Student: The binder covers a largely helical surface of a Rhizobium/Agrobacterium transcriptional regulator with an XRE-family HTH domain, where leucines and isoleucines lie among charged residues.

The target is: MLSKGKVPHAIDVEVGSRVRVRRKILGMSQTQLAESLGVTFQQVQKYEKGSNRIVASRLQNMAEILSVPISYFFGESALSSIVSDVKTELSEGRDLTAFVETPEATEINIAFSKIKSPIVRKRIVVLLTSIADALKPQ

The starting minibinder, with 67 residues and three helices, is: SFIVDSLLEEFKELLKKMTYEQKITIARKAIRFLIDIANSGKPNTDPDAIMANIYSQLIAEARRLLN

Predicted starting complex, target first:
Amino acid sequence: MLSKGKVPHAIDVEVGSRVRVRRKILGMSQTQLAESLGVTFQQVQKYEKGSNRIVASRLQNMAEILSVPISYFFGESALSSIVSDVKTELSEGRDLTAFVETPEATEINIAFSKIKSPIVRKRIVVLLTSIADALKPQ
Amino acid sequence: SFIVDSLLEEFKELLKKMTYEQKITIARKAIRFLIDIANSGKPNTDPDAIMANIYSQLIAEARRLLN
Repeated sequence: MLSKGKVPHAIDVEVGSRVRVRRKILGMSQTQLAESLGVTFQQVQKYEKGSNRIVASRLQNMAEILSVPISYFFGESALSSIVSDVKTELSEGRDLTAFVETPEATEINIAFSKIKSPIVRKRIVVLLTSIADALKPQ
Repeated sequence: SFIVDSLLEEFKELLKKMTYEQKITIARKAIRFLIDIANSGKPNTDPDAIMANIYSQLIAEARRLLN
């Protein structure tokens, strides 16, 4: 029984994964994040693995340090209501702001910064615009 | 360029047939393909080859999801 409760929640794993992704985007080490948060480097490792639950006040501090809204940390497993809100904003034509805050948009920002070819960059923008247009309800 | 444009148009036609959830799935696949290319680390001076490969893979995924 005691060894069976090793991973407390999938939500904590998802949140930790998103902390790690965003930290890497900013080029920040686990030690630097720990210093900014006022916790140990080992605590940051546990947070990123999801083996320690991050209390809400600390998650808000992480959001500020990592320059994301707190909603960023609640991924696809927590996103059904957030996906509905993004769909509503897409119909209003302001979808890019909500999309940019998703984990996928974060990863594309990193990837886009590594792509130096103006031709490839332009084609990526056309691709993403085509998909965004297809997501509009009308 | 011609091949890339043709593949983009084929992809856009497939998107019209997809449900909202399928389009979200395709969007995530597109992001993953772009991340993989950015992380490959190989110098690449053939933009048309890069984009044709991306579009071909997305077309294949779209057709799979539509089945």

How are its variants judged?

Tutor: Each is compared with the incumbent, the best design so far. All structures and verdicts on binding are predictions, unsupported by experiment.

Student: Binder Ile31, in helix 2, rests against target Glu104 and Ile108. What does I31F do?

Tutor: It is level by the score, so the incumbent stays. Phe31 keeps Ile108 but loses Glu104, while binder Ile37 and Asn44 pick up target Ile115 and Ser117, respectively. The gains and the loss may cancel.

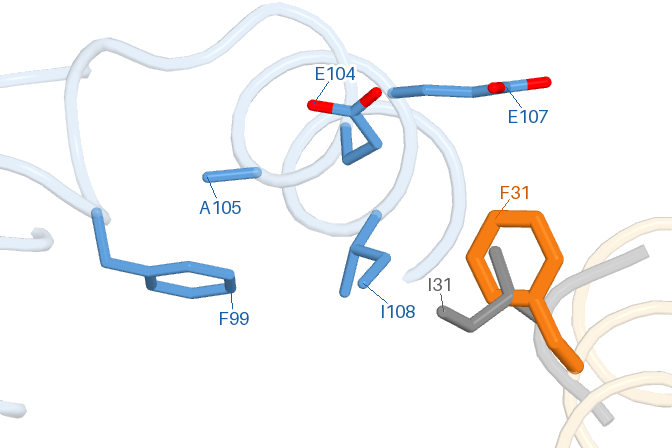
I31F is shown near target Glu104 and Ile108, with the old side chain gray, the new one orange and target residues blue. These views use one predicted model apiece and draw its polar contacts as dashes; a bond that most other predictions lack is treated as absent in the text.

Student: L8M+L15I changes helix 1, where Leu8 grazes target Val126 and Ser130, and Leu15 lies against Ile131 and Ala134. How does it fare?

Tutor: The calculation has no real preference, and the pair is not kept. The variant cannot be placed reliably on the target, so contacts offer no explanation.

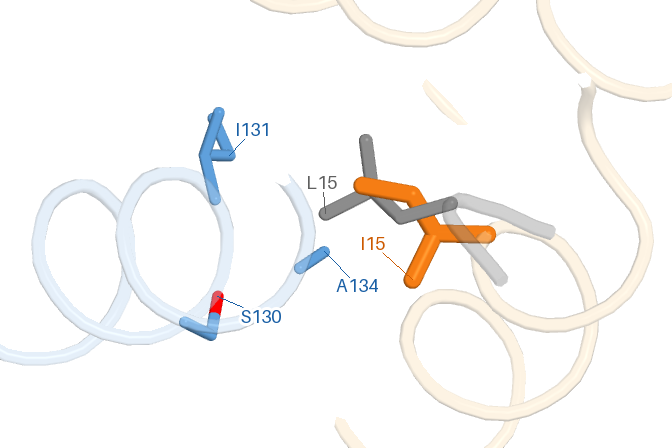
L15I is shown with target Ser130, Ile131 and Ala134.

Student: What about L34I? Binder Leu34, in helix 2, touches target Ile108 and Ile124.

Tutor: It is far superior by the score and becomes the incumbent. Ile34 holds both partners and adds target Leu128. Binder Ala38 also gains Ile115, and Asn44 meets target Lys116 and hydrogen bonds to its backbone, although binder Tyr55 loses its bond to the Arg123 backbone. Isoleucine is the same size as leucine but branches closer to the main chain, so shape probably matters in this hydrophobic patch.

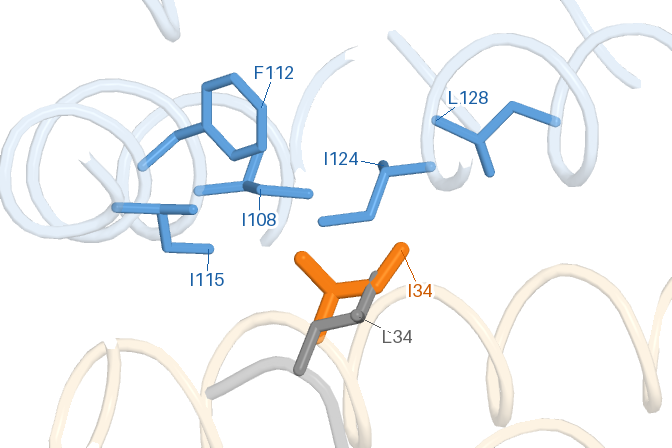
L34I is shown among target Ile108, Ile124 and Leu128.

Student: R28I replaces a helix 2 arginine that has no consistent target partner. Does it matter?

Tutor: The calculation disfavors it, so Arg28 stays. Ile28 finds no lasting partner either, leaving the result unexplained by contacts. Losing a positive charge near target Glu104 is one possible cause.

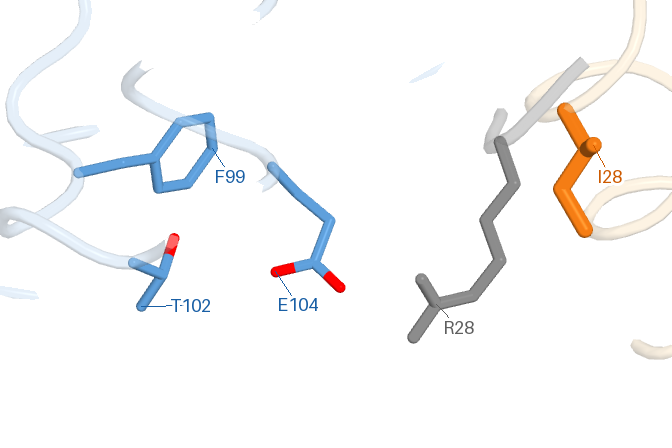
R28I is shown near target Phe99, Thr102 and Glu104.

Student: In helix 3, binder Ile54 only brushes target Leu127. What happens with I54W?

Tutor: It is predicted to destabilize the complex and is dropped. Trp54 reaches target Ile124, but binder Asn44 loses Lys116 and Ile50 loses Val120. The bulky ring seems to make its contact by displacing others.

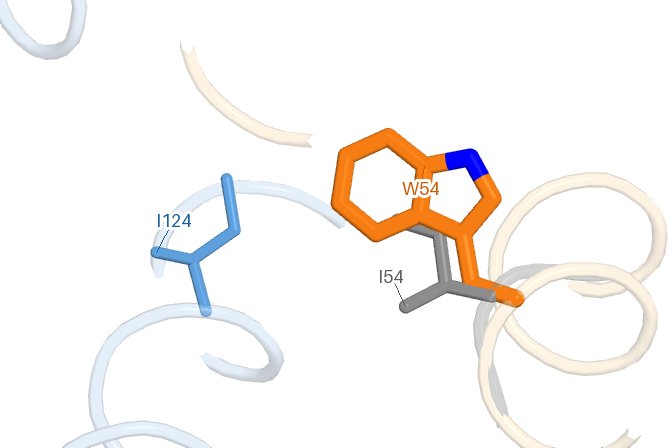
I54W is shown beside target Ile124, with the old binder laid onto the new pose.

Student: Leu58, in the same binder helix, sits against target Leu127. How does L58Y compare?

Tutor: It is far inferior by the score, and Leu58 remains. No dependable pose emerges, so it is only a guess that a larger ring with a polar hydroxyl fits poorly against this aliphatic surface.

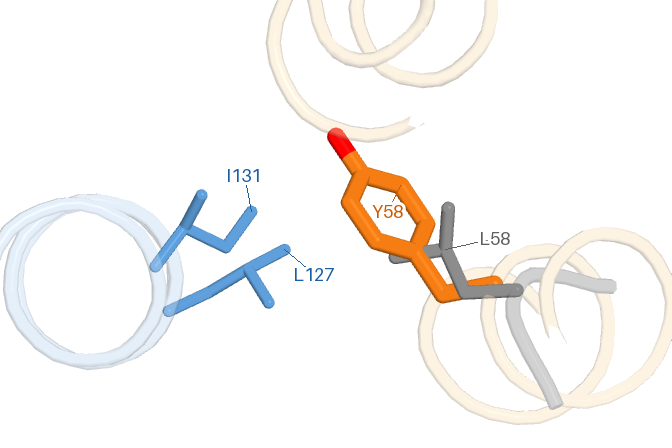
L58Y is shown with target Leu127 and Ile131, with the variant laid onto the earlier design's pose.

Student: D5W+I50Y replaces Asp5 in helix 1, which forms a salt bridge with target Arg123, and Ile50 in helix 3, which touches Val120. What is the verdict?

Tutor: The pair is disfavored by the calculation and set aside. Trp5 has no stable target contact, while Tyr50 still meets Val120. Binder Asp48 now pairs with Arg123, but Asn44 loses its hydrogen bonds to the target backbone at Lys116 and Ser117. Either the missing aspartate or the added bulk could be responsible.

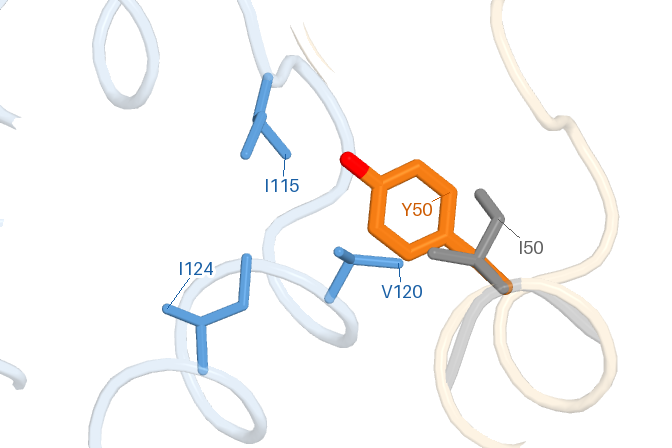
I50Y is shown with target Ile115, Val120 and Ile124.

Student: And A27I? This helix 2 alanine makes only glancing contact with target Ile131.

Tutor: That variant is inferior by the score, so alanine stays. Ile27 does settle against Ile131, so the contacts do not explain the decline. Perhaps the branched side chain crowds its surroundings or suits the helix less well.

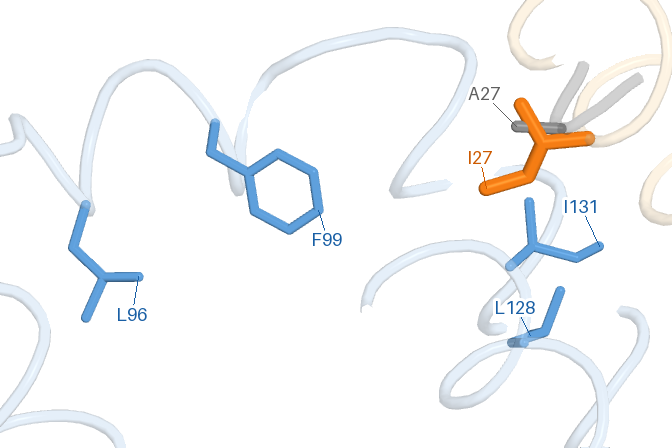
A27I is shown among target Leu96, Phe99, Leu128 and Ile131.

Student: F11L+I34S alters Phe11 in helix 1, which covers target Leu127 and Ile131, and Ile34, which meets Ile108, Ile124 and Leu128. What follows?

Tutor: The calculation strongly disfavors it, and neither mutation is kept. Its position on the target is uncertain. Both mutations remove hydrophobic surface, and serine would bring a hydroxyl to a nonpolar patch. That plausibly explains the loss, though their shares cannot be separated.

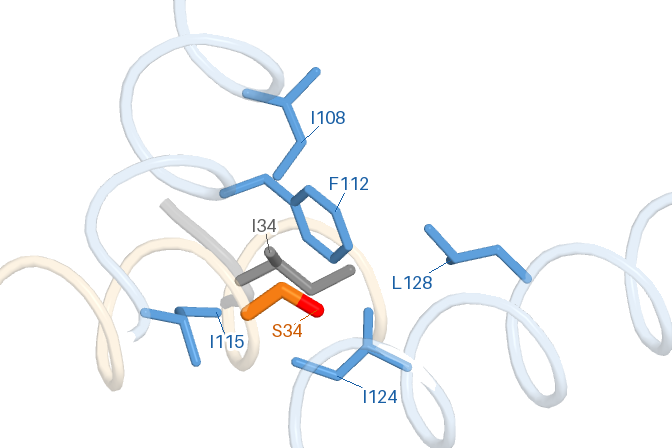
I34S is shown with target Ile108, Ile124 and Leu128.

Student: Binder Ala38, in helix 2, lies against target Ala111 and Ile115. What comes of A38G?

Tutor: It is predicted to stabilize the complex and joins L34I in the incumbent. Gly38 only skims target Ala111, Lys114 and Ile115. However, binder Ile37 gains Ile115, and Asn44 trades Lys116 for Ser117 and Val120, while Ile50 loses Val120. Glycine usually costs helix stability, but removing the methyl group may let its neighbors settle differently against the target.

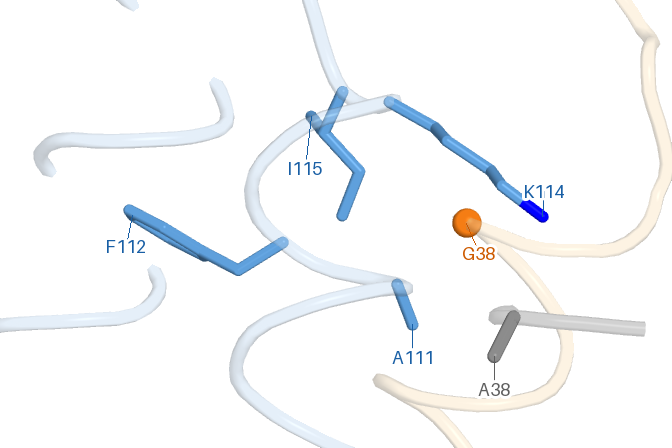
A38G is shown beside target Ala111, Lys114 and Ile115.

Student: D5Q+M51E changes two partners of target Arg123: Asp5, with its salt bridge, and Met51 in helix 3, which also touches Ile124. How does it rank?

Tutor: Far inferior by the score, leaving the incumbent in place. Gln5 has no persistent contact. Glu51 lies along Arg123 and forms its own salt bridge, but gives up Ile124, and binder Asn44 loses Ser117. A relocated bridge apparently cannot make up for these losses, and a charge beside hydrophobic residues may be costly. Neither mutation is isolated here.

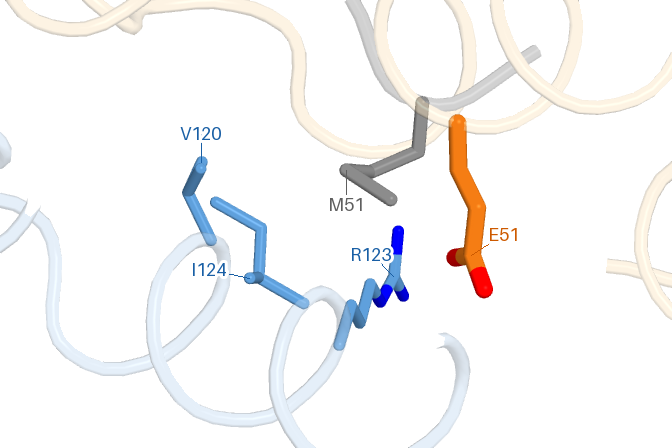
M51E is shown with target Val120, Arg123 and Ile124.

Student: What of I37L+N44I? Ile37 in helix 2 contacts target Ile115, and Asn44 in the binder's loop contacts Ser117 and Val120.

Tutor: The calculation favors the pair, and both are carried forward. Leu37 and Ile44 keep the same partners, so no new contact explains the gain. Isoleucine may suit nonpolar Val120 better than an amide does, and leucine generally suits helices, but either mutation could account for it.

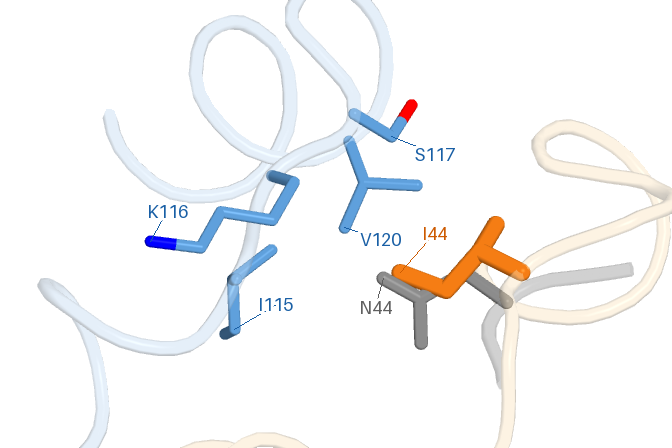
N44I is shown near target Ile115, Lys116, Ser117 and Val120.

Student: Binder Tyr20, in helix 2, leans on target Leu135. What does Y20R bring?

Tutor: Predicted stability is about unchanged, so tyrosine stays. Arg20 lightly touches target Glu89, Gly93, Arg94 and Leu135. Binder Ile24 shifts from Leu135 to Leu90 and Leu96, and binder Arg28 gains Phe99. This edge of the interface may accept alternative arrangements.

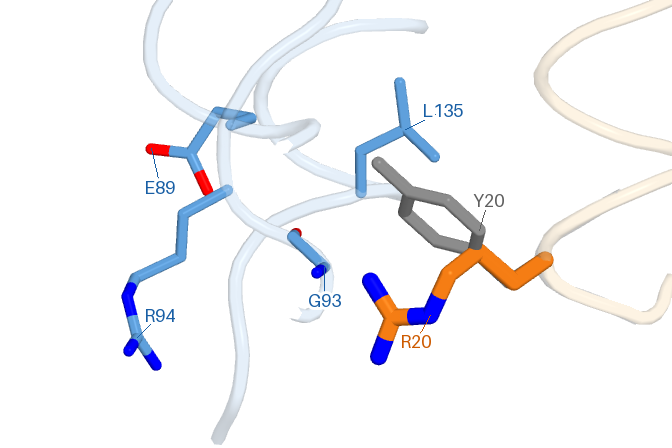
Y20R is shown with target Glu89, Gly93, Arg94 and Leu135, with the old binder laid onto the new pose.

Student: How about M51I, at the methionine resting on target Arg123 and Ile124?

Tutor: It roughly ties by the score and is not adopted. Ile51 retains Arg123 and exchanges Ile124 for Val120. One hydrophobic contact seems able to stand in for another here.

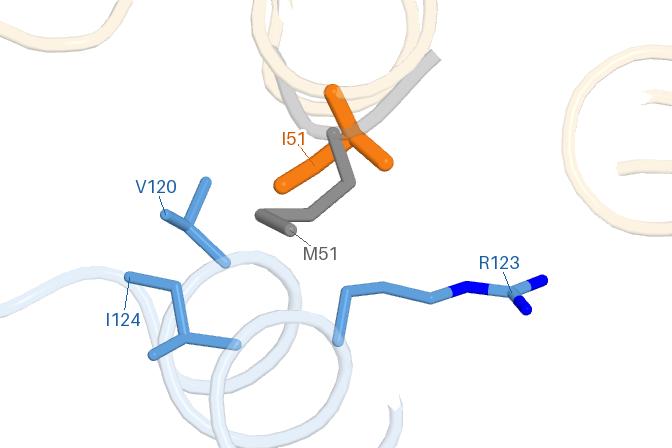
M51I is shown beside target Val120, Arg123 and Ile124.

Student: I34N+I35Y changes neighbors in helix 2. Ile34 contacts target Ile108, Ile124 and Leu128, and Ile35 contacts Glu107, Ile108 and Ala111. What is predicted?

Tutor: The pair is predicted to destabilize the complex greatly, so both isoleucines stay. Asn34 meets target Phe112 and Ile124 but loses Ile108 and Leu128. Tyr35 merely grazes Glu107 and Ala111, though binder Ala30 gains Leu127. As with serine, a polar residue at 34 is a likely culprit, but both cases include a second mutation.

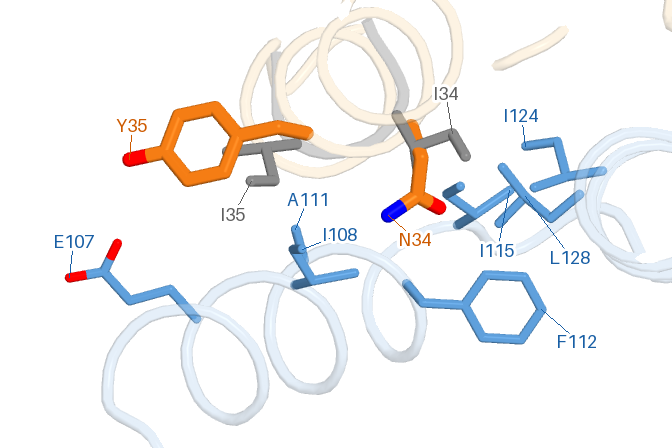
I34N+I35Y is shown with target Glu107, Ile108, Ala111, Phe112, Ile124 and Leu128.

Student: In K12H+N39E, the helix 1 lysine touches target Ser130, and the helix 2 asparagine hydrogen bonds to Lys114. How do their replacements do?

Tutor: They are disfavored by the calculation and not kept. His12 scarcely reaches Ser130, Glu39 only brushes the target's Lys24 and Lys114, and binder Ile35 loses Ile108. Despite the nearby lysines, glutamate forms no salt bridge. Looser contact at either site could explain the result.

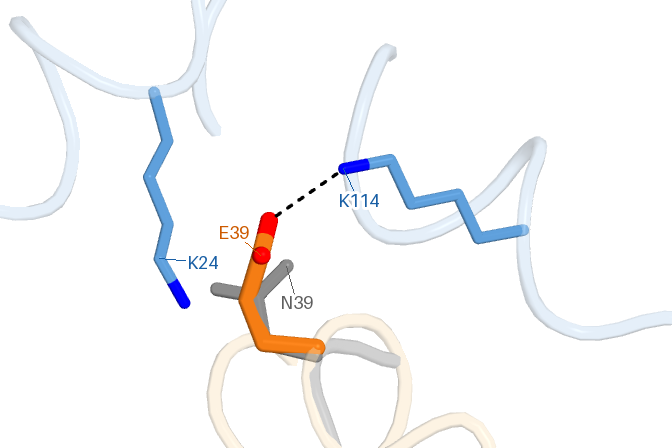
N39E is shown near target Lys24 and Lys114, with the old binder laid onto the new pose.

Student: Which design is best overall?

Tutor: The one carrying L34I+I37L+A38G+N44I. It is far superior to the start by the score, and its interface is predicted with confidence.

Its sequence is: SFIVDSLLEEFKELLKKMTYEQKITIARKAIRFIIDLGNSGKPITDPDAIMANIYSQLIAEARRLLN

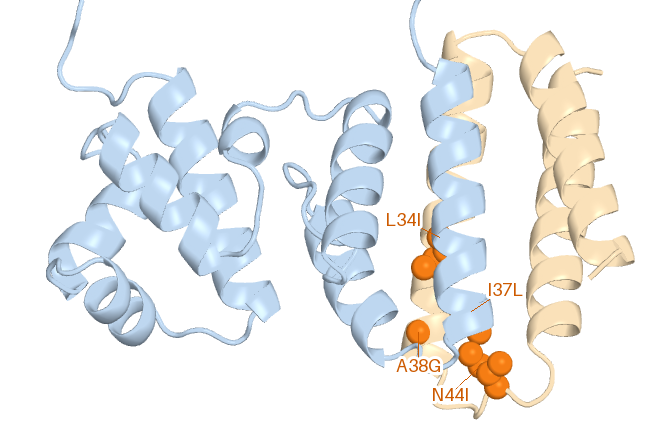
The whole final complex is shown with the target pale blue, the binder pale orange and side chains that differ from the start as orange spheres.

Student: What does this target want from a binder?

Tutor: The predictions favor a closely fitted hydrophobic center. The clearest preference is isoleucine at binder position 34, against target Ile108, Ile124 and Leu128. Around it, binder Ile31 and Ile35 cover Ile108, while Phe11, Tyr55 and Leu58 cover Leu127. Position 51 accepts methionine or isoleucine, and 31 tolerates phenylalanine. Near the target's Ile115 loop, the predictions favor glycine at 38 and, taken together, Leu37 and Ile44.

At the rim, the best model has salt bridges from binder Asp5 to target Arg123 and from binder Arg28 to Glu104, plus hydrogen bonds from binder Asn39 to Lys114 and from binder Lys23 to the Ala134 backbone.

The calculation disfavors the bulkier residues tried at 27, 54 and 58, and isoleucine at 28. Less certainly, because those mutations come in pairs, it argues against polar residues at 34, a negative charge at 51 and replacing Asp5.